The starting design was an antibody Fv that sat mainly against the N-terminal helical stretch of a bacterial thioesterase domain-containing protein.

Target: MTETLVDSLIQMFPEVPFQKLLGIEIVEVVTDRAVVCLPYRGDLAGGGNAFHGGAISSLLDLTGALAAWSGHDPKNGMKAATVSMTVNYLAAALGKDIIATANAVKRGRELIFSEVSIREKGSDKLIANGSMIYRIT

Starting design: VH: QVQLVQSGAEVKKPGASVKVSCKASGYNFEIYAINWVRQATGQGLEWMGWIFSLFDITGYAQKFQGRVTMTRNTSISTAYMELSSLRSEDTAVYYCAREAMPGRRSWLDYWGQGTTVTVSS VL: QSVLTQPPSVSAAPGQKVTISCSGSSSIVNLDLISWYQQLPGTAPKLLIYDNNKRFSGIPDRFSGSKSGTSATLGITGLQTGDEADYYCGTKMKDDDLYNVFGGGTKLTVL

Backbone model:
Amino acid sequence: MTETLVDSLIQMFPEVPFQKLLGIEIVEVVTDRAVVCLPYRGDLAGGGNAFHGGAISSLLDLTGALAAWSGHDPKNGMKAATVSMTVNYLAAALGKDIIATANAVKRGRELIFSEVSIREKGSDKLIANGSMIYRIT
Amino acid sequence: QVQLVQSGAEVKKPGASVKVSCKASGYNFEIYAINWVRQATGQGLEWMGWIFSLFDITGYAQKFQGRVTMTRNTSISTAYMELSSLRSEDTAVYYCAREAMPGRRSWLDYWGQGTTVTVSS
Amino acid sequence: QSVLTQPPSVSAAPGQKVTISCSGSSSIVNLDLISWYQQLPGTAPKLLIYDNNKRFSGIPDRFSGSKSGTSATLGITGLQTGDEADYYCGTKMKDDDLYNVFGGGTKLTVL
Repeated sequence: MTETLVDSLIQMFPEVPFQKLLGIEIVEVVTDRAVVCLPYRGDLAGGGNAFHGGAISSLLDLTGALAAWSGHDPKNGMKAATVSMTVNYLAAALGKDIIATANAVKRGRELIFSEVSIREKGSDKLIANGSMIYRIT
Repeated sequence: QVQLVQSGAEVKKPGASVKVSCKASGYNFEIYAINWVRQATGQGLEWMGWIFSLFDITGYAQKFQGRVTMTRNTSISTAYMELSSLRSEDTAVYYCAREAMPGRRSWLDYWGQGTTVTVSS
Repeated sequence: QSVLTQPPSVSAAPGQKVTISCSGSSSIVNLDLISWYQQLPGTAPKLLIYDNNKRFSGIPDRFSGSKSGTSATLGITGLQTGDEADYYCGTKMKDDDLYNVFGGGTKLTVL
């Protein structure tokens, strides 16, 4: 085996049908950390040119999942699902790309707890934050 | 020692379906794509499609779209290719092959032994 | 017709050198990622060369790959009767770089 799980995630996670629908771009995946960009498009808007809250929560979910995978030992299983998440919508993201940063902060036997923040690209403006619980068995 | 071992030869009538298996060993099956390639007697290699096991993602050559389904069972490290509505032109040896890297700059480094499928009336 | 063009056949005597070409449009296929496969009679294809010029593990150095312009080339020196086989080039499509494509194949006869 010459390939790592992280390299596989970088190459193939964006190919999942929903990730393709969103148009995500992976910025960084390292152990316990993932950074993902969601470029703005009009069909991701909720009202005016603000990102739909559903697009924001989707970015939080998938970025937290990537962080969970990034430190995962394949010996502990490869089946996964989001168990729960909490999203705080703090500001509108108006016609600009957004970047999610997720950190896996605790790894239990099956459950990985991640914290995620979402910021407007090119600024320090916090758009959303939250947490998620990801299960891998 | 990466190894791909395929199911045995099949004889089918036109209109039937065939499902070929490809059992992988010696590597982490879930993080490498499996490609399917066929070869009719005296003909070249024809790429059919691929499956990436971890996320159950597939891609099919346009020629086979609507007739081919690629699946896997990760608990036994096995990929499957099913081809439906068989015709005599589908008579071929069907190969599975592993993508060396799961990504866009890759090649097919290990191949199964091939499965002969004969479609005759 | 394949988007990768190979001659249908080549031949040479034992001990000689032969080359097999593979060409295509750089707008349709990735010419910087050519791989070469050997298929001995009655067997599965075997990877020889990847990334245009890198030998796969266990492949003797008398097999080599190169690229010049829009054409990739497999070179075989010191030909042996056991080299008699079909040879295929392959690469990724440009419009969907997860999709593979093969050349039509070249039959090598060792006379």

Residues are numbered sequentially along each chain, not by an antibody scheme. All structures and binding changes were computed, and none was checked by experiment.

Heavy-chain Trp50, Phe52, Phe55 and Ile57, all in CDR-H2, surrounded target Met12. Heavy-chain Ile31 lay against target Thr4 and Leu5, while heavy-chain Glu30 and Leu54 reached target Met78. Target Glu15 formed a salt bridge with heavy-chain Arg104 and touched light-chain Leu98. Each round edited the best design so far, called the reference.

Round 1 made heavy-chain F52Y/G103Y. Phe52 had rested on target Met12, and Gly103 had grazed target Gln11. The pair was predicted to improve binding and became the reference. Tyr52 kept the Met12 contact and hydrogen-bonded to target Ser8, Tyr103 met target Ile10, and heavy-chain Met101 settled against target Gln11 and Met12. The broader coverage probably helped, though this round did not separate the edits.

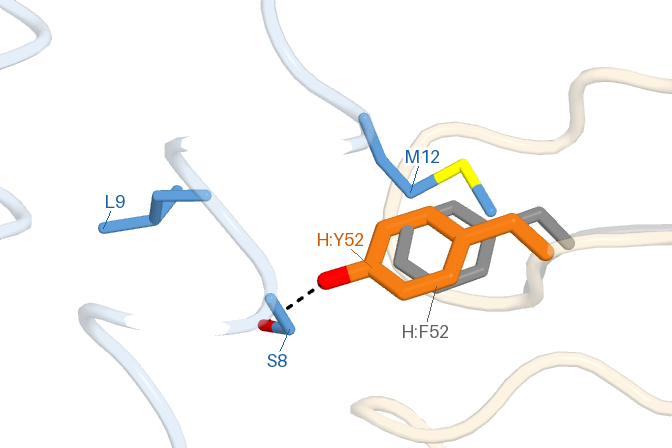
Heavy-chain F52Y beside target Ser8, Leu9 and Met12, with the old side chain gray, the new one orange and target residues blue. Throughout, dashed lines are the polar contacts of just the one model drawn; the discussion ignores those that don't recur across predictions.

Round 2 made heavy-chain Y52N/R104H. Tyr52 had contacted target Ser8 and Met12, while Arg104 now only brushed target Gln11. The computed call was that binding went sharply down, so the reference stayed. The variant could not be placed reliably, leaving the lost ring at 52 as one possible cause.

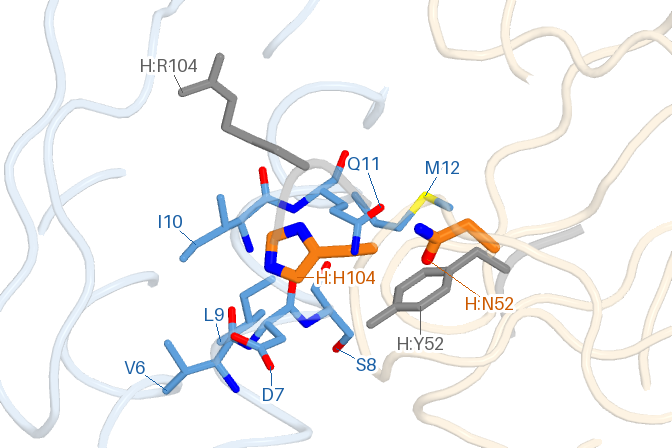
Heavy-chain Y52N/R104H, laid onto the reference pose, along target Val6 through Met12.

Round 3 made heavy-chain M101F/Y103G. Met101 had lain against target Gln11 and Met12, and Tyr103 against target Ile10. With these edits, the Fv was expected to bind worse. Phe101 only skimmed target Met1, and Gly103 target Gln11, suggesting a cost from lost packing at either position or both.

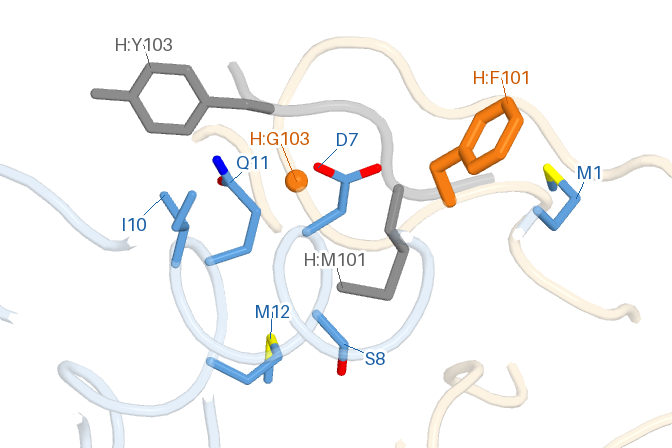
Heavy-chain M101F/Y103G with target Met1, Ile10, Gln11 and Met12.

Round 4 made heavy-chain I57N/Y103I. Ile57 had touched target Met12, Glu15 and Val16, and Tyr103 target Ile10. As modelled, this variant bound far worse. Asn57 hydrogen-bonded to the backbone of target Glu15, and Ile103 found no lasting contact. The polar bond apparently could not replace the nonpolar packing given up.

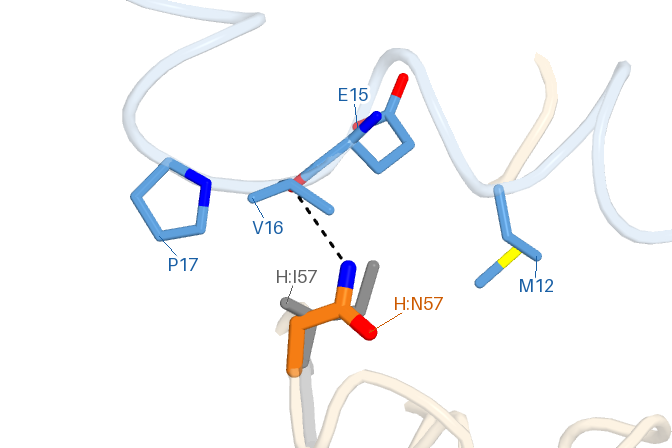
Heavy-chain I57N with target Met12, Glu15, Val16 and Pro17.

Round 5 made heavy-chain Y52H/P102T. Tyr52 had engaged target Ser8 and Met12, and Pro102 had grazed target Asp7. The predicted grip was much looser than before. His52 kept Met12 but lost Ser8, Thr102 hydrogen-bonded to Asp7, and heavy-chain Leu54 shifted from target Met78 toward Leu5 and Leu9. A smaller, more polar ring may have suited 52 poorly, although the threonine could share the blame.

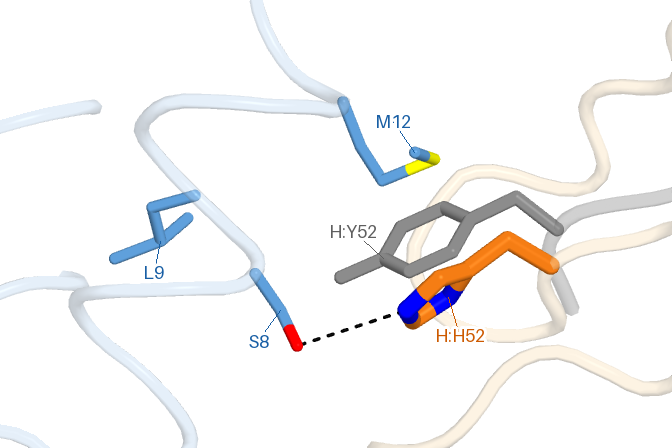
Heavy-chain Y52H with target Ser8, Leu9 and Met12.

Round 6 made heavy-chain Y52S/R104T, replacing the ring on target Ser8 and Met12 and the arginine near target Gln11. Predicted affinity decreased greatly relative to the reference. No dependable pose emerged, but serine was probably too small to cover the methionine.

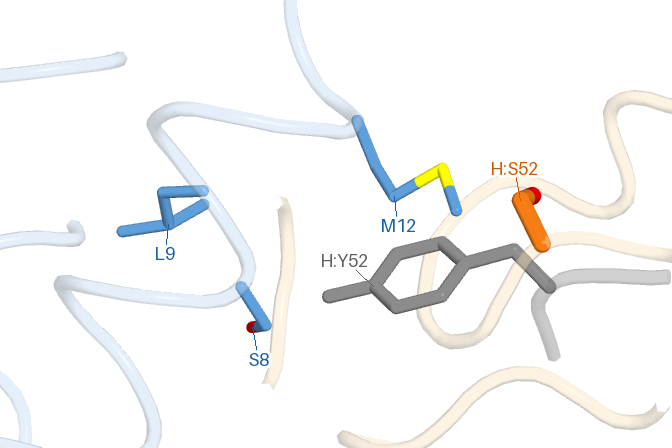
Heavy-chain Y52S, laid onto the reference pose, with target Ser8, Leu9 and Met12.

Round 7 made heavy-chain Y32H alone, in CDR-H1, where the tyrosine had leaned on target Thr4. The edit was predicted to reduce binding severely. That implied an important role for Tyr32, but without a trustworthy pose the contacts could not explain why.

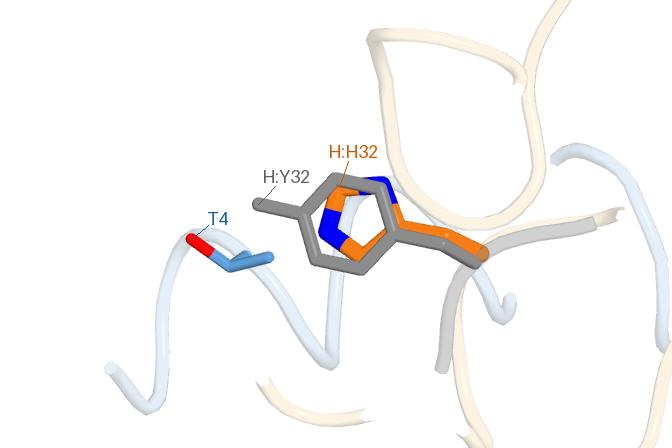
Heavy-chain Y32H, laid onto the reference pose, with target Thr4.

Round 8 made heavy-chain Y52Q alone, removing the ring that met target Ser8 and Met12. The computed call was that binding went steeply down. The binding geometry was uncertain. Glutamine can form hydrogen bonds but has no flat aromatic face, which suggested that the ring was what mattered.

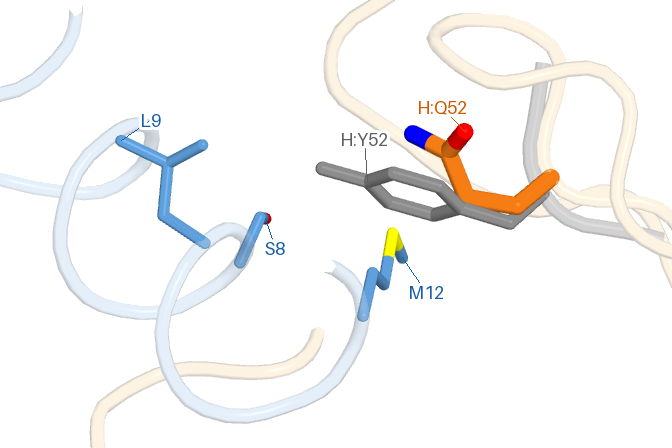
Heavy-chain Y52Q with target Ser8, Leu9 and Met12.

Round 9 made heavy-chain W50R, where tryptophan had covered target Met12 and Glu15. With this edit, the Fv was expected to bind worse. Arg50 still touched Met12 but lost Glu15, forming no salt bridge despite the opposite charges. The broad indole probably fitted this surface better than a flexible, charged side chain.

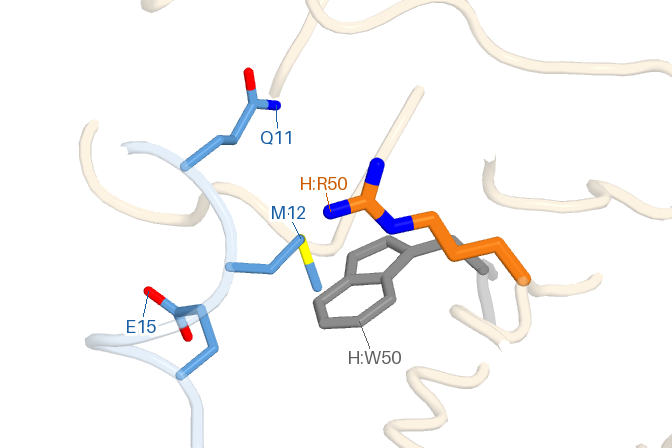
Heavy-chain W50R with target Gln11, Met12 and Glu15.

Round 10 made heavy-chain N28T/Y52F. Asn28 had brushed target Pro74, and Tyr52 had touched target Met12 and hydrogen-bonded to Ser8. As modelled, the variant bound better, and it became the reference. Thr28 lightly touched target Met1 and Pro74. Phe52, the starting residue, lay against Ser8 and Met12, so the hydroxyl appeared dispensable. The backbone of heavy-chain Ile31 gained a hydrogen bond to target Ser8, and heavy-chain Arg104 reached target Ile10. The Ile31 bond had also appeared in poorer variants, so it could not explain the gain alone, and neither edit could be credited separately.

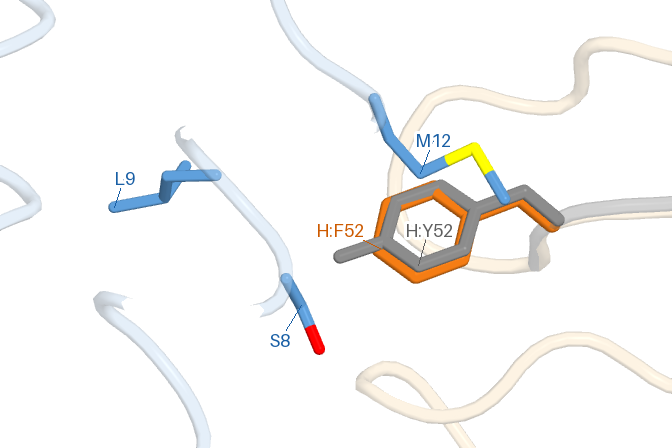
Heavy-chain Y52F with target Ser8, Leu9 and Met12.

Round 11 made heavy-chain Y103G alone. In this reference, Tyr103 had hydrogen-bonded to target Asp7 through its backbone. The predicted grip was looser than before. Glycine kept that bond, so the contacts did not explain the loss. It may have left CDR-H3 more flexible and costlier to order.

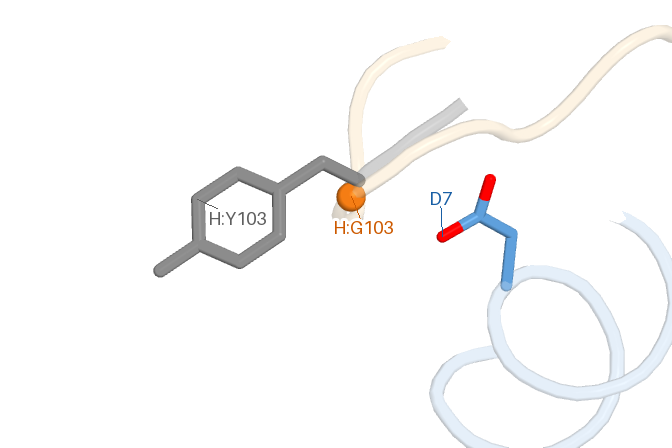
Heavy-chain Y103G with target Asp7.

Round 12 made heavy-chain W50V/F55D. Trp50 had touched target Met12, and Phe55 had nestled among target Leu9, Met12, Phe13 and Val16. Predicted affinity fell far below that of the reference, and no reliable pose was found. A carboxylate in that hydrophobic patch was probably costly, as shrinking residue 50 may also have been.

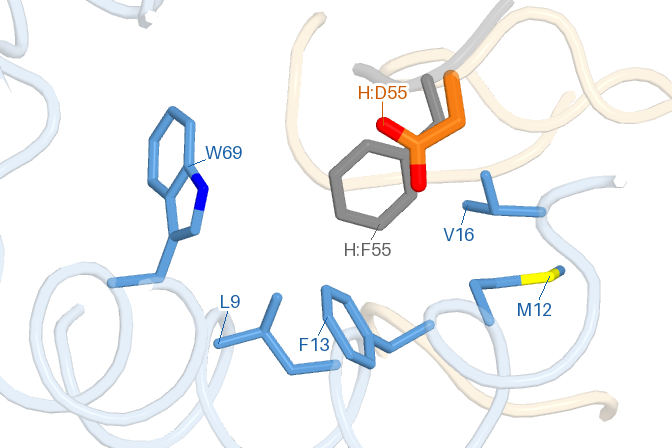
Heavy-chain F55D, laid onto the reference pose, with target Leu9, Met12, Phe13, Val16 and Trp69.

Round 13 made heavy-chain F52V/F55M. Phe52 had covered target Ser8 and Met12, and Phe55 the adjoining hydrophobic patch. The pair was predicted to reduce binding greatly, and the complex could not be modelled with confidence. Both replacements were nonpolar, which suggested that size and shape mattered as well as hydrophobicity.

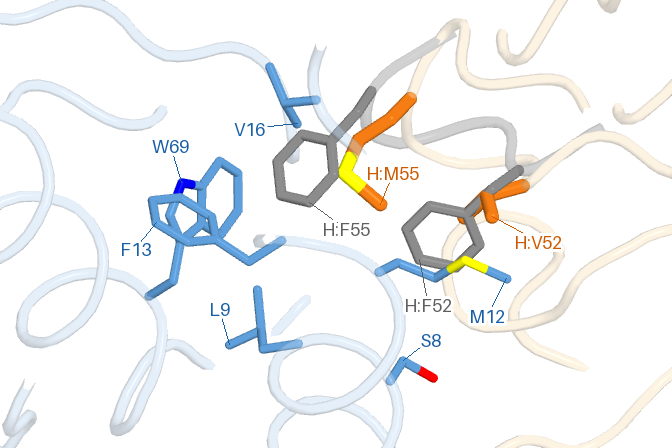
Heavy-chain F52V/F55M, laid onto the reference pose, with target Ser8, Leu9, Met12, Phe13 and Val16.

Round 14 made heavy-chain F52S/F55K, replacing the same rings around target Met12. The computed call was that binding went far down. Placement was again uncertain, but a small polar residue and a charged one were likely poor partners for this oily surface.

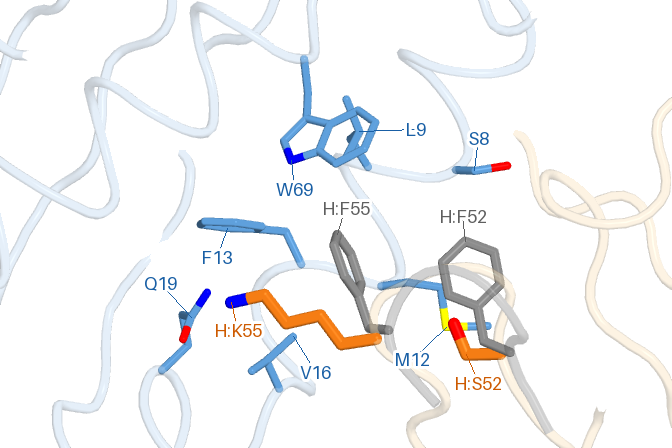
Heavy-chain F52S/F55K, laid onto the reference pose, with target Ser8, Leu9, Met12, Phe13 and Val16.

Round 15 made heavy-chain P102R, where proline had only grazed target Asp7. With this edit, the Fv was expected to bind better, and it became the reference. Arg102 lay along target Glu3 and formed salt bridges with both Glu3 and Asp7. Heavy-chain Trp50 regained target Glu15, and heavy-chain Arg104 hydrogen-bonded to the backbone of target Ile26, while light-chain Leu98 lost target Gln11. The likely benefit was a long, positive side chain spanning acidic residues one helical turn apart.

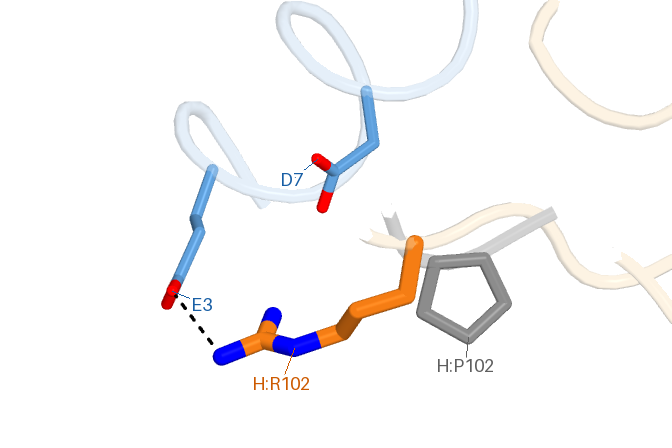
Heavy-chain P102R with target Glu3 and Asp7.

Round 16 made heavy-chain F52L/R104W. Phe52 had rested on target Ser8 and Met12, and Arg104 had engaged target Ile10 and the Ile26 backbone. As modelled, the variant bound far worse. Leu52 kept only Met12, Trp104 merely skimmed target Gln11, and heavy-chain Trp50 came away from target Met12 and Glu15. New contacts with target Pro17 and Pro74 apparently could not offset the disrupted center.

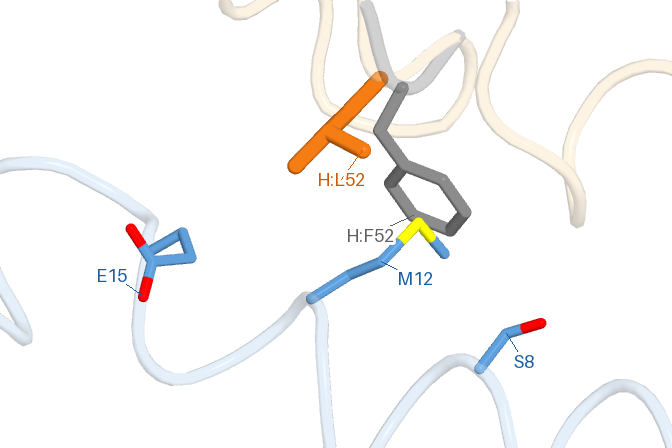
Heavy-chain F52L with target Ser8, Met12 and Glu15.

Round 17 made heavy-chain I31Y/W50L. Ile31 had contacted target Thr4, Leu5 and Ser8, and Trp50 target Met12 and Glu15. The predicted grip was much looser than before. Tyr31 kept the old contacts and added target Glu3 and Pro74, but Leu50 scarcely reached Met12, and heavy-chain Phe55 lost it. Light-chain Asp97 also came close to the like-charged target Glu15. Uncovering Met12, together with that repulsion, probably outweighed the added contacts.

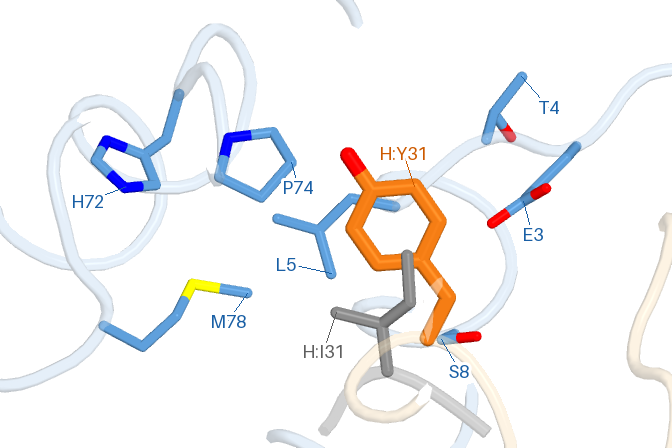
Heavy-chain I31Y with target Glu3, Thr4, Leu5, Ser8 and Pro74.

The best design overall was the round 15 variant, which carried heavy-chain N28T/P102R/G103Y relative to the start, with position 52 back at phenylalanine. It was predicted to bind far better than the starting design, and its interface was modelled with confidence.

Final design: VH: QVQLVQSGAEVKKPGASVKVSCKASGYTFEIYAINWVRQATGQGLEWMGWIFSLFDITGYAQKFQGRVTMTRNTSISTAYMELSSLRSEDTAVYYCAREAMRYRRSWLDYWGQGTTVTVSS VL: QSVLTQPPSVSAAPGQKVTISCSGSSSIVNLDLISWYQQLPGTAPKLLIYDNNKRFSGIPDRFSGSKSGTSATLGITGLQTGDEADYYCGTKMKDDDLYNVFGGGTKLTVL

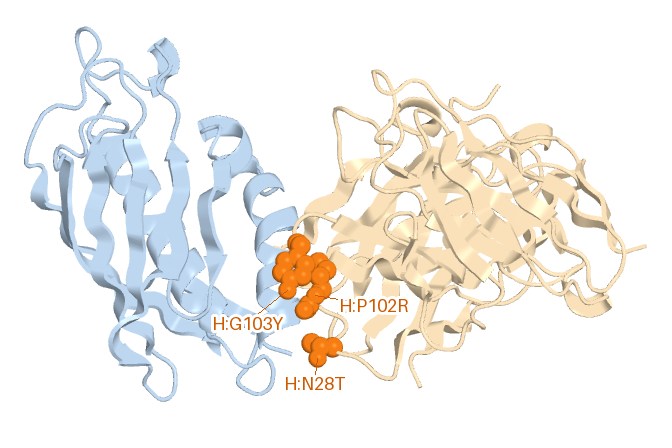
The final complex, with the target pale blue, the binder pale orange and side chains that differ from the start as orange spheres.

Against this target, the predictions favored an aromatic enclosure for target Met12 and its hydrophobic neighbors, built from heavy-chain Trp50, Phe52 and Phe55, with nonpolar Ile57 and Met101 alongside. Tyrosine also served at 52, and the evidence for 55, 57 and 101 came only from paired edits. Around that center, they favored heavy-chain Tyr32 against target Thr4, arginine at heavy-chain 102 facing target Glu3 and Asp7, and tyrosine over glycine at heavy-chain 103. Heavy-chain Thr28 and Arg104 belonged to the best design, but their effects were never isolated. The predictions argued against small, polar or charged replacements for the CDR-H2 rings, and against trading coverage of target Met12 for contacts at the rim. Even variants that put nonaromatic hydrophobic residues in place of those rings fared much worse.